Editing an antibody Fv against a SiaC family protein

The starting design is an antibody Fv modelled against a largely helical face of a SiaC family regulatory phosphoprotein domain-containing protein from Bacteroidota. Nothing was measured: all structures and effects on binding are computed predictions.

Target: MSPTKNTPEILLNPEGIIRIRGRSIHENVIVFFAPVEDWITQYIINPASVTCVDMNLEYCNSASAKVLIHVLQKITYVSLKNKKFIFNWYYEDGDDDILERGEYFAAILDVPFNFIKIS

Starting design: VH: EVQLQQSGTVLARPGASVKMSCEASGYNFDNSKIHWVKQRPGQGLEWIGAILPLVDLASYIQKFKGKAKLTAVTSTTSVYMELSSLTNEDSAVYYCTLRAPIPRPDYWGQGTLVTVSA VL: EIVLTQSPVTLSVTPGDSVSLSCRASRDIGNRLHWFQQTSHESPRLLIKYATERVSGIPSRFSGSGSGTDFTLSINSVETEDFGMYFCQQHYEYPLTFGGGTKLEIK

Backbone model:
């Protein structure tokens, strides 16, 4: 999915590459993310050996955060099928709000995150 | 402070079902994942599954799929586990446990003893 | 799933002894290993989180070390209330798994 001013770029690759980049400030976030959630639900039935999720968000409102937590929680279930997941959370140096948002997601999901600083 | 209060001892016959509760108090229920752990007498600890009330999403280890069902009720800050088709192998103490996301304390219920006998 | 192997199965000691309990993971789990104590008929109690972080209120005689696949719980000068079962747990991936436990008993 290509980005807009209010919606992120989303890459959903069945070989285990998932990327979410940009801003998520869309008023109807549930409708925007519905195809993503549907795709993830089917993907985790027979996932790739390694599922790598790259998250590089400039802004994430609370409705988007809940949907993203739902998606990430489902992806952690690949380990119940002896598959692996890798969560990469990107943040700009000095952007404490985005870093803290990622740390809160990691706390809720209680699984390893890689926090990757970008200049 | 956080407390997890579990329902009382259950005596059941083989083939029956049992539904036990875990009521949380003193914290933000929605954001905390509730885990369920089985311990047979004199045995170790076995993870059954977990539910995240925030997104109403449960997961289970393979051997408990179809055996256990987790539900959450936000209005009463409670999680329920139903065990179906009970056998003698289901006789155990069942714990609910919670790890709050911040500051990351670890809380355990007092356990629910389930005894299955003919 | 990640298998945790605890040794020894039983450790018989006299109060005042210092002991080490081992937990080995079948794969690298970083520091996401936790140690629990279970005495009598009570719920497990968290002692050490993230391999080395002692939980508030836990006596300083308890310490944890290790990372990756090899982890150790040390008890310096065992006290009478310390006897019971000790379990390690990983929270790196689902399913969450526990070690088989080490029973610490009075000699």
């Amino acid at each position: 999915m290509s980005p807009t001013k209010n919606t992120p770029e989303i890459l959903l690759n069945p070989e285990g590459i998932i990327r979410i980049r940009g801003r998520s400030i869309h008023e109807n976030v549930i409708v925007f993310f519905a195809p993503v959630e549907d795709w993830i639900t089917q993907y985790i039935i027979n996932p790739a050996s390694v599922t790598c999720v790259d998250m590089n968000l400039e802004y994430c409102n609370s409705a988007s955060a809940k949907v993203l937590i739902h998606v990430l929680q489902k992806i952690t279930y690949v380990s119940l099928k002896n598959k692996k997941f890798i969560f990469n959370w990107y943040y700009e140096d000095g952007d404490d709000d985005i870093l803290e948002r990622g740390e809160y997601f990691a706390a809720i999901l209680d699984v390893p995150f890689n926090f990757i600083k970008i200049s | 402070e956080v407390q997890l209060q579990q329902s009382g001892t259950v005596l059941a016959r083989p083939g029956a079902s049992v539904k036990m509760s875990c009521e949380a108090s003193g914290y933000n229920f929605d954001n905390s994942k509730i885990h369920w752990v089985k311990q047979r007498p004199g045995q170790g600890l076995e993870w059954i599954g977990a539910i995240l009330p925030l997104v109403d999403l449960a997961s289970y280890i393979q051997k408990f799929k179809g055996k256990a069902k987790l539900t959450a009720v936000t209005s009463t800050t409670s999680v329920y586990m139903e065990l179906s088709s009970l056998t003698n192998e289901d006789s155990a103490v069942y714990y609910c446990t919670l790890r709050a996301p911040i500051p990351r304390p670890d809380y355990w219920g007092q356990g629910t003893l389930v005894t299955v006998s003919a | 799933e990640i298998v945790l192997t605890q040794s020894p199965v039983t450790l018989s000691v006299t109060p005042g002894d210092s002991v080490s309990l081992s937990c080995r993971a079948s794969r690298d789990i970083g520091n996401r290993l936790h140690w629990f104590q279970q005495t009598s008929h009570e719920s497990p109690r968290l002692l050490i989180k993230y391999a080395t972080e002692r939980v508030s209120g836990i006596p300083s005689r308890f310490s944890g070390s290790g990372s990756g696949t090899d982890f150790t719980l040390s008890i310096n000068s065992v006290e009478t209330e310390d006897f019971g079962m000790y379990f390690c747990q990983q929270h790196y991936e689902y399913p969450l798994t526990f070690g088989g436990g080490t029973k610490l008993e009075i000699k």

Binder residues carry H: (heavy) or L: (light), and target residues have no prefix. Numbering is sequential along each chain.

CDR-H2 lies along the target helix from Lys66 to Tyr77, CDR-H3 covers Tyr104, Ala107 and Ile108, and CDR-L3 meets Ser79, Leu80 and Pro112. H:Arg99, H:Arg104 and L:Arg32 form salt bridges with Asp110. Each candidate is made from the best design so far, the parent, and compared with it.

How does H:Leu57Arg + L:Tyr50Phe rate as a change to predicted binding? H:Leu57 rests against His70, Gln73 and Tyr77, while L:Tyr50 grazes Asp110.

Result: Very harmful, the prediction suggests. No reliable pose emerges. Arginine may be costly to bury against the helix, though neither edit is tested alone.

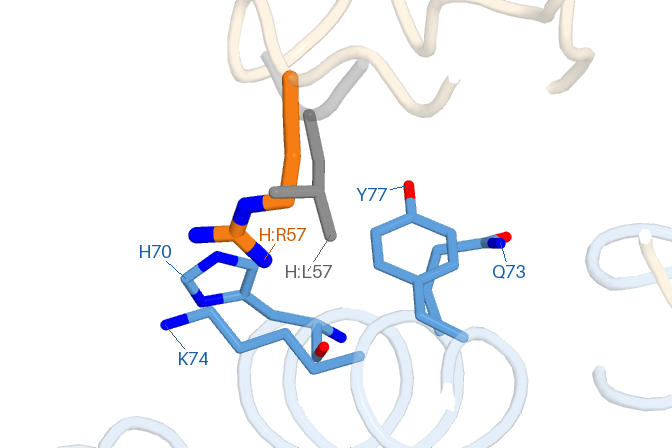
H:Leu57Arg on the parent's pose, old side chain gray and new orange, with target His70, Gln73 and Tyr77 in blue. Each close-up shows one of several predicted models, with close polar atoms joined by dashes; the text follows the consensus of the predictions, so the two can differ.

Is H:Leu57Phe + L:Tyr94Thr predicted to bind better or worse? Besides that same leucine, it replaces a tyrosine that touches Thr76 and Leu80 and hydrogen-bonds through its backbone to Ser79.

Result: Neither; predicted binding is about the same. H:Phe57 meets His70, Gln73 and Lys74. L:Thr94 keeps Leu80 and the backbone bond, and adds a hydrogen bond to Ser79. Gains and losses may balance.

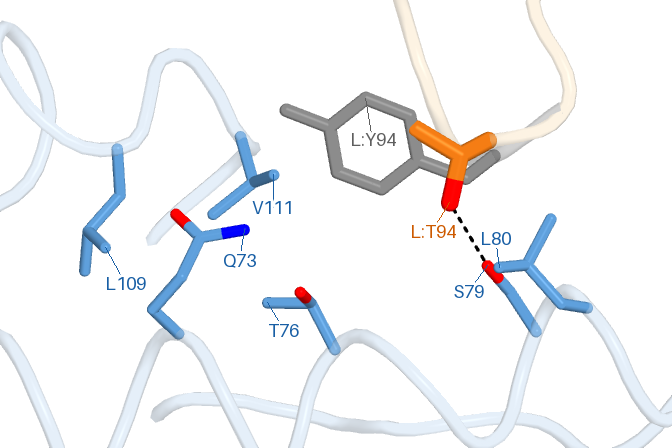
L:Tyr94Thr beside Thr76, Ser79 and Leu80.

Is H:Pro101Trp + H:Ile102Trp a downgrade? The proline sits on Ala107 and Ile108, the isoleucine on Tyr104.

Result: Yes, a large predicted downgrade. The binder cannot be placed with confidence, perhaps because adjacent tryptophans are too bulky against this helix.

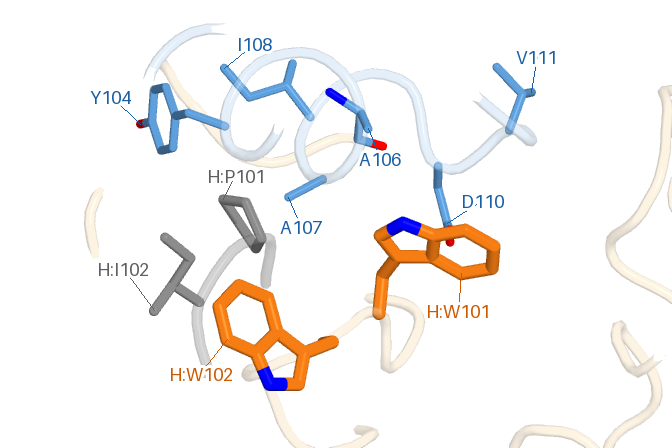
H:Pro101Trp + H:Ile102Trp on the parent's pose, near Tyr104, Ala107 and Ile108.

Suppose H:Lys33Arg + L:Arg27Lys were present: would modelled binding be poorer? H:Lys33 hydrogen-bonds to Gln73 and the Leu109 backbone, and L:Arg27 lies near the similarly charged Lys84.

Result: Yes, far poorer in the prediction, with no dependable pose. Both edits preserve charge, so shape may matter: arginine's broad tip might not fit where lysine's does.

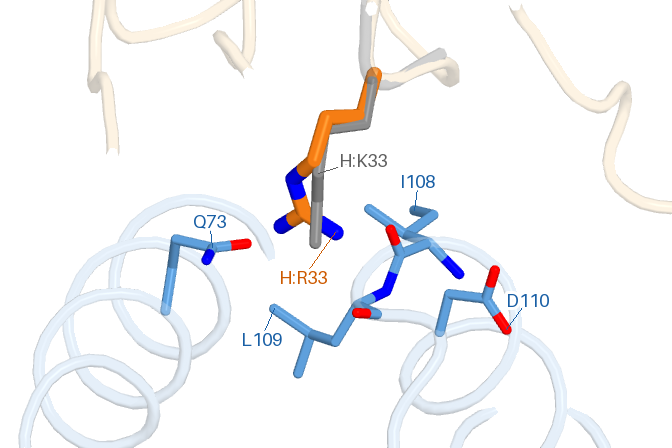
H:Lys33Arg on the parent's pose, near Gln73 and Leu109.

Would computed binding be better or worse after H:Leu57Lys + H:Ala58Arg? The leucine contacts His70, Gln73 and Tyr77, and the alanine only brushes Tyr77.

Result: Much worse, as computed, and the placement is uncertain. Long positive side chains plausibly suit this patch poorly, especially with Lys74 nearby.

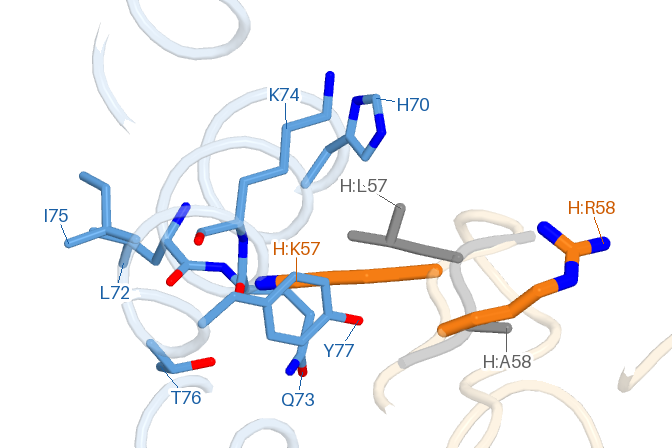
H:Leu57Lys + H:Ala58Arg on the parent's pose, near His70, Lys74 and Tyr77.

Is H:Val55Met + L:Tyr94Phe expected to bind more tightly than the parent? The valine touches His70, and the tyrosine meets Thr76, Ser79 and Leu80.

Result: No, it is predicted to bind far less tightly. With no trustworthy pose, the cause is unclear, though the longer methionine might crowd His70.

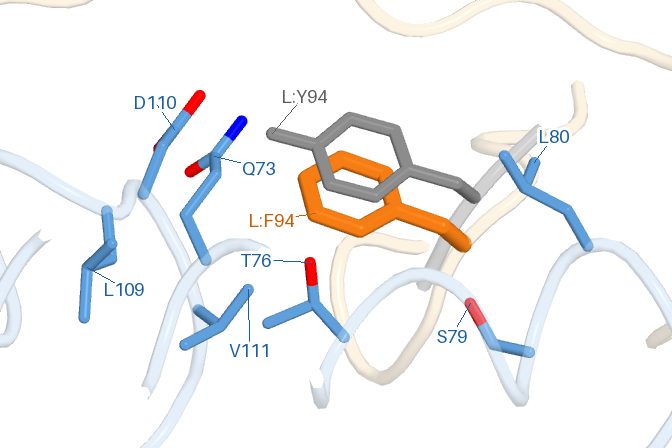
L:Tyr94Phe beside Thr76, Ser79 and Leu80.

How does H:Val55Glu + L:Arg27Gly rate? The valine lies against His70, the arginine near Lys84.

Result: Most likely very harmful to modelled binding, with no settled pose. Any relief of repulsion from Lys84 seems outweighed, possibly by placing a charge in a nonpolar contact or by loosening CDR-L1.

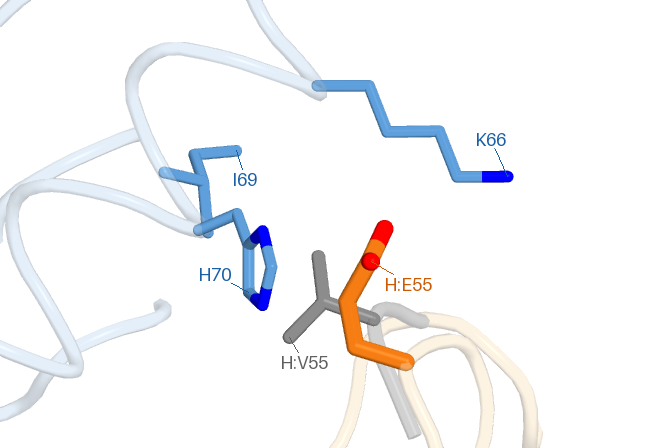
H:Val55Glu on the parent's pose, near Lys66, Ile69 and His70.

Is H:Ala58Leu + H:Ser59Phe expected to bind better or worse? Both original residues meet Tyr77, the alanine only lightly.

Result: Far worse than the parent, by prediction. No convincing complex forms, and there may be too little room for larger side chains beside Tyr77.

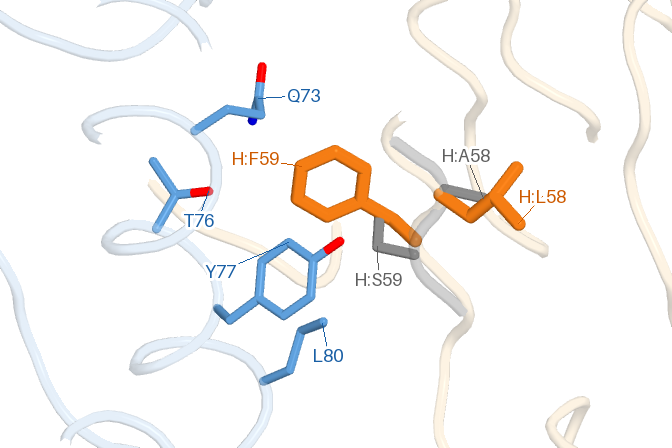
H:Ala58Leu + H:Ser59Phe beside Thr76, Tyr77 and Leu80.

Should H:Arg104Asp + L:Arg32Glu count as a downgrade? Both arginines pair with Asp110. H:Arg104 also touches Ala107, while L:Arg32 bonds to the Asp110 backbone and contacts Val111 and Pro112.

Result: Yes, a predicted downgrade. The binder sits differently, and neither new residue keeps a consistent target contact. Asp110 probably repels the acidic replacements.

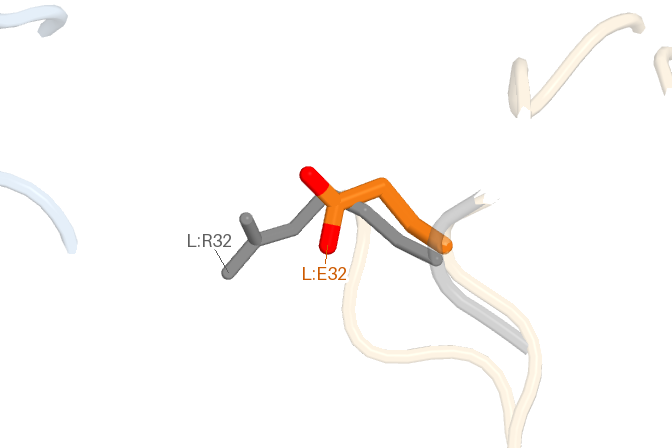
L:Arg32Glu with the parent laid onto the new pose and no target residue close enough to draw.

Would H:Asn31Asp + L:Tyr92Leu be predicted to make a poorer binder? The asparagine hydrogen-bonds to Tyr104, and the tyrosine leans on Pro112.

Result: No, it is expected to be about as good. H:Asp31 keeps the bond and reaches Ile108, while L:Leu92 still covers Pro112. Each apparently fills its predecessor's role.

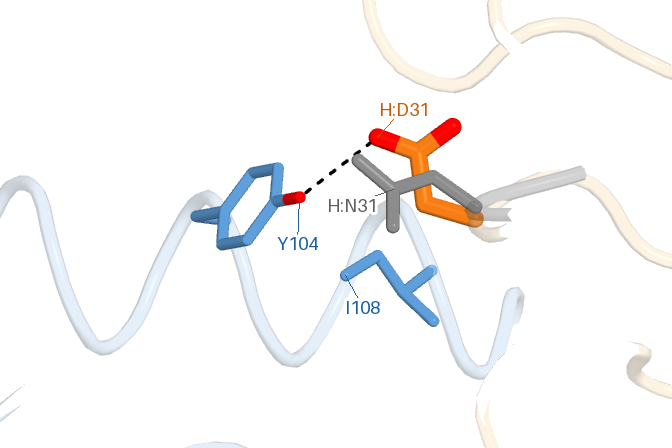
H:Asn31Asp beside Tyr104 and Ile108.

Would modelled binding be better or worse after H:Asn31Asp + H:Pro101Gly? The asparagine bonds to Tyr104, and the proline covers Ala107 and Ile108.

Result: Neither; computed binding is similar. H:Asp31 again adds Ile108, but H:Gly101 has no lasting contact, and L:Arg32 loses its bonds to Asp110. The contacts do not explain why these losses cost so little.

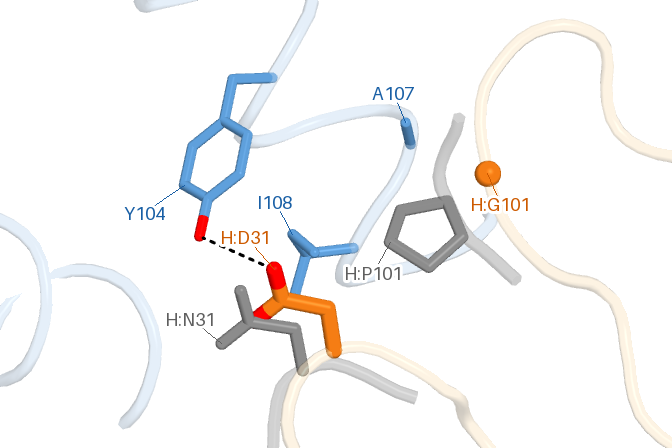
H:Asn31Asp + H:Pro101Gly beside Tyr104, Ala107 and Ile108.

Is L:Tyr92Arg + L:Tyr94Phe predicted to bind more tightly? L:Tyr92 touches Pro112, and L:Tyr94 meets Thr76, Ser79 and Leu80.

Result: No, about as tightly in the model. L:Arg92 retains Pro112, and L:Phe94 keeps the Ser79 bond while shifting to Val111. At Asp110, H:His35 gains a hydrogen bond as L:Arg32 loses its bonds. Tolerance of phenylalanine here casts suspicion on H:Val55Met in the earlier pairing.

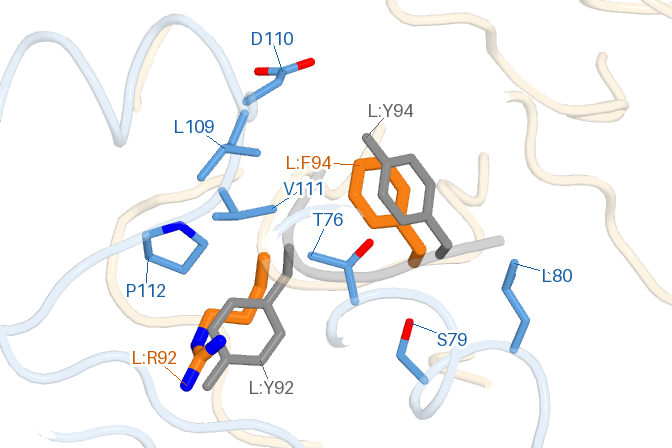
L:Tyr92Arg + L:Tyr94Phe beside Ser79, Val111 and Pro112.

How does H:Asn31Leu + H:Ser59Pro rate? The asparagine bonds to Tyr104, and the serine rests on Tyr77.

Result: Very harmful, according to the prediction, which leaves the pose unresolved. Leucine's side chain cannot hydrogen-bond, and proline may distort the backbone; either could be responsible.

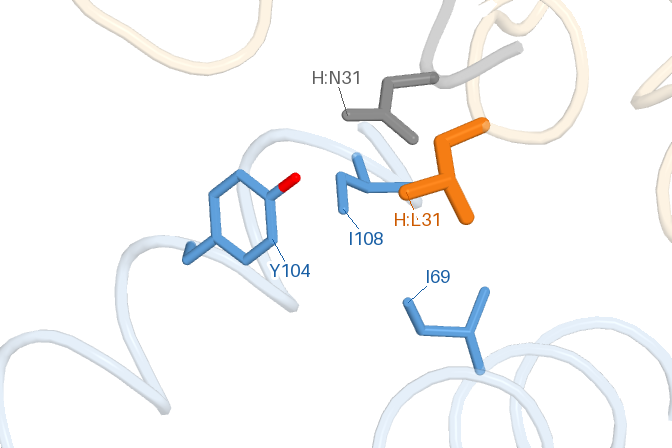
H:Asn31Leu beside Ile69, Tyr104 and Ile108.

Is H:Asn31Asp + L:Tyr94Leu predicted to bind better or worse than the parent? The asparagine bonds to Tyr104, and the tyrosine meets Thr76, Ser79 and Leu80.

Result: Far better, by prediction, and this candidate replaces the starting design as the parent. H:Asp31 holds Tyr104 and adds Ile108. L:Leu94 keeps Ser79 and Leu80 and reaches Tyr77, which H:Leu57 releases. Earlier candidates with H:Asp31 were neutral, so leucine's fit against this hydrophobic patch may be the difference, but the gain could need both edits.

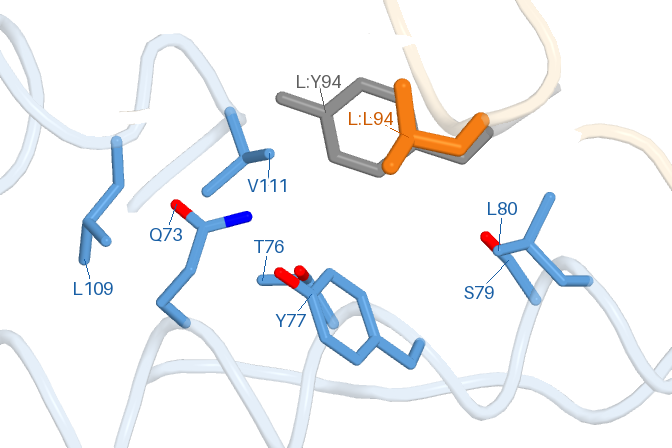
L:Tyr94Leu beside Tyr77, Ser79 and Leu80.

Is H:Asn28Ser + H:Asp106Glu a downgrade from this parent? Neither original residue consistently touches the target.

Result: No, a predicted upgrade, and both edits carry forward. Neither replacement makes a stable target contact, and L:His91 stops packing against Asp110, so the contacts leave the gain unexplained.

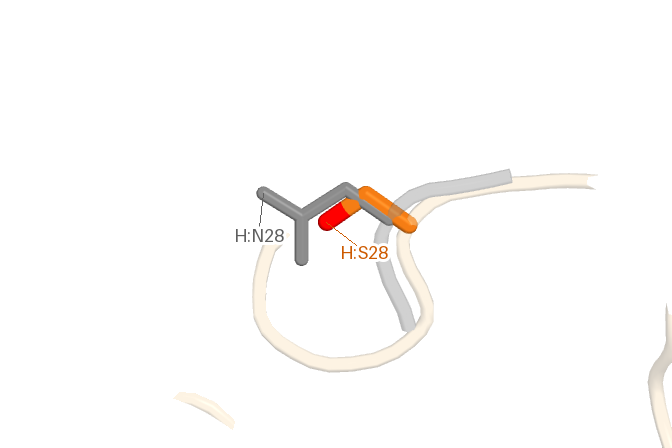
H:Asn28Ser, with no target residue close enough to draw.

Suppose H:Ile102Leu + H:Pro105Glu were added: would computed binding be poorer? In this parent the isoleucine only skims Tyr104 and Ala107, and the proline has no regular target contact.

Result: No, it is predicted to be better, and both edits are kept. H:Leu102 settles against Tyr104 and Ala107, while H:Glu105 makes no lasting contact. Leucine's branching may fit the helix more closely, or removing proline may let the loop adjust.

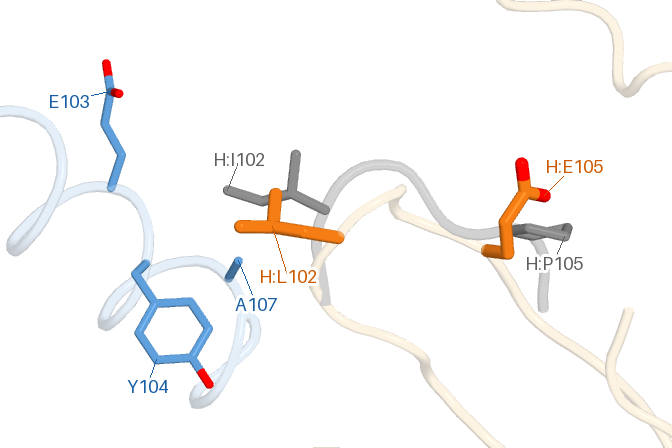
H:Ile102Leu + H:Pro105Glu beside Glu103, Tyr104 and Ala107.

The best design overall carries H:Asn28Ser + H:Asn31Asp + H:Ile102Leu + H:Pro105Glu + H:Asp106Glu + L:Tyr94Leu. Its interface is modelled with confidence, and its predicted binding is far better than the starting design's.

Final design: VH: EVQLQQSGTVLARPGASVKMSCEASGYSFDDSKIHWVKQRPGQGLEWIGAILPLVDLASYIQKFKGKAKLTAVTSTTSVYMELSSLTNEDSAVYYCTLRAPLPREEYWGQGTLVTVSA VL: EIVLTQSPVTLSVTPGDSVSLSCRASRDIGNRLHWFQQTSHESPRLLIKYATERVSGIPSRFSGSGSGTDFTLSINSVETEDFGMYFCQQHYELPLTFGGGTKLEIK

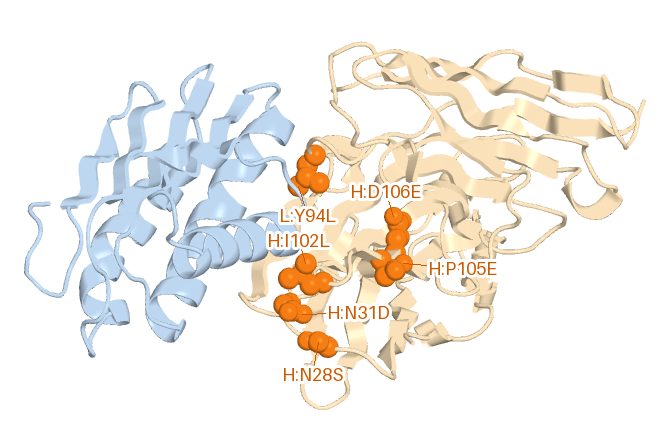
The whole final complex, target pale blue and binder pale orange, with side chains that differ from the start as orange spheres.

Against this target, the predictions favor medium-sized hydrophobic side chains on the helices: L:Leu94 against Tyr77 and Leu80, H:Leu102 against Tyr104 and Ala107, and H:Val55 and H:Leu57 around His70. They also favor keeping polar partners in place, with H:Asp31 bonding to Tyr104, H:Lys33 to Gln73 and the Leu109 backbone, and positive H:Arg99 and L:Arg32 pairing with Asp110. The Pro112 contact is more forgiving, accepting tyrosine, leucine or arginine at L:92.

Because the edits come in pairs, individual cautions are inferences. The predictions disfavor charge at H:55 or H:57, methionine at H:55, arginine at H:33, leucine at H:31, bulk at H:58 and H:59, proline at H:59, paired tryptophans at H:101 and H:102, and acidic side chains facing Asp110.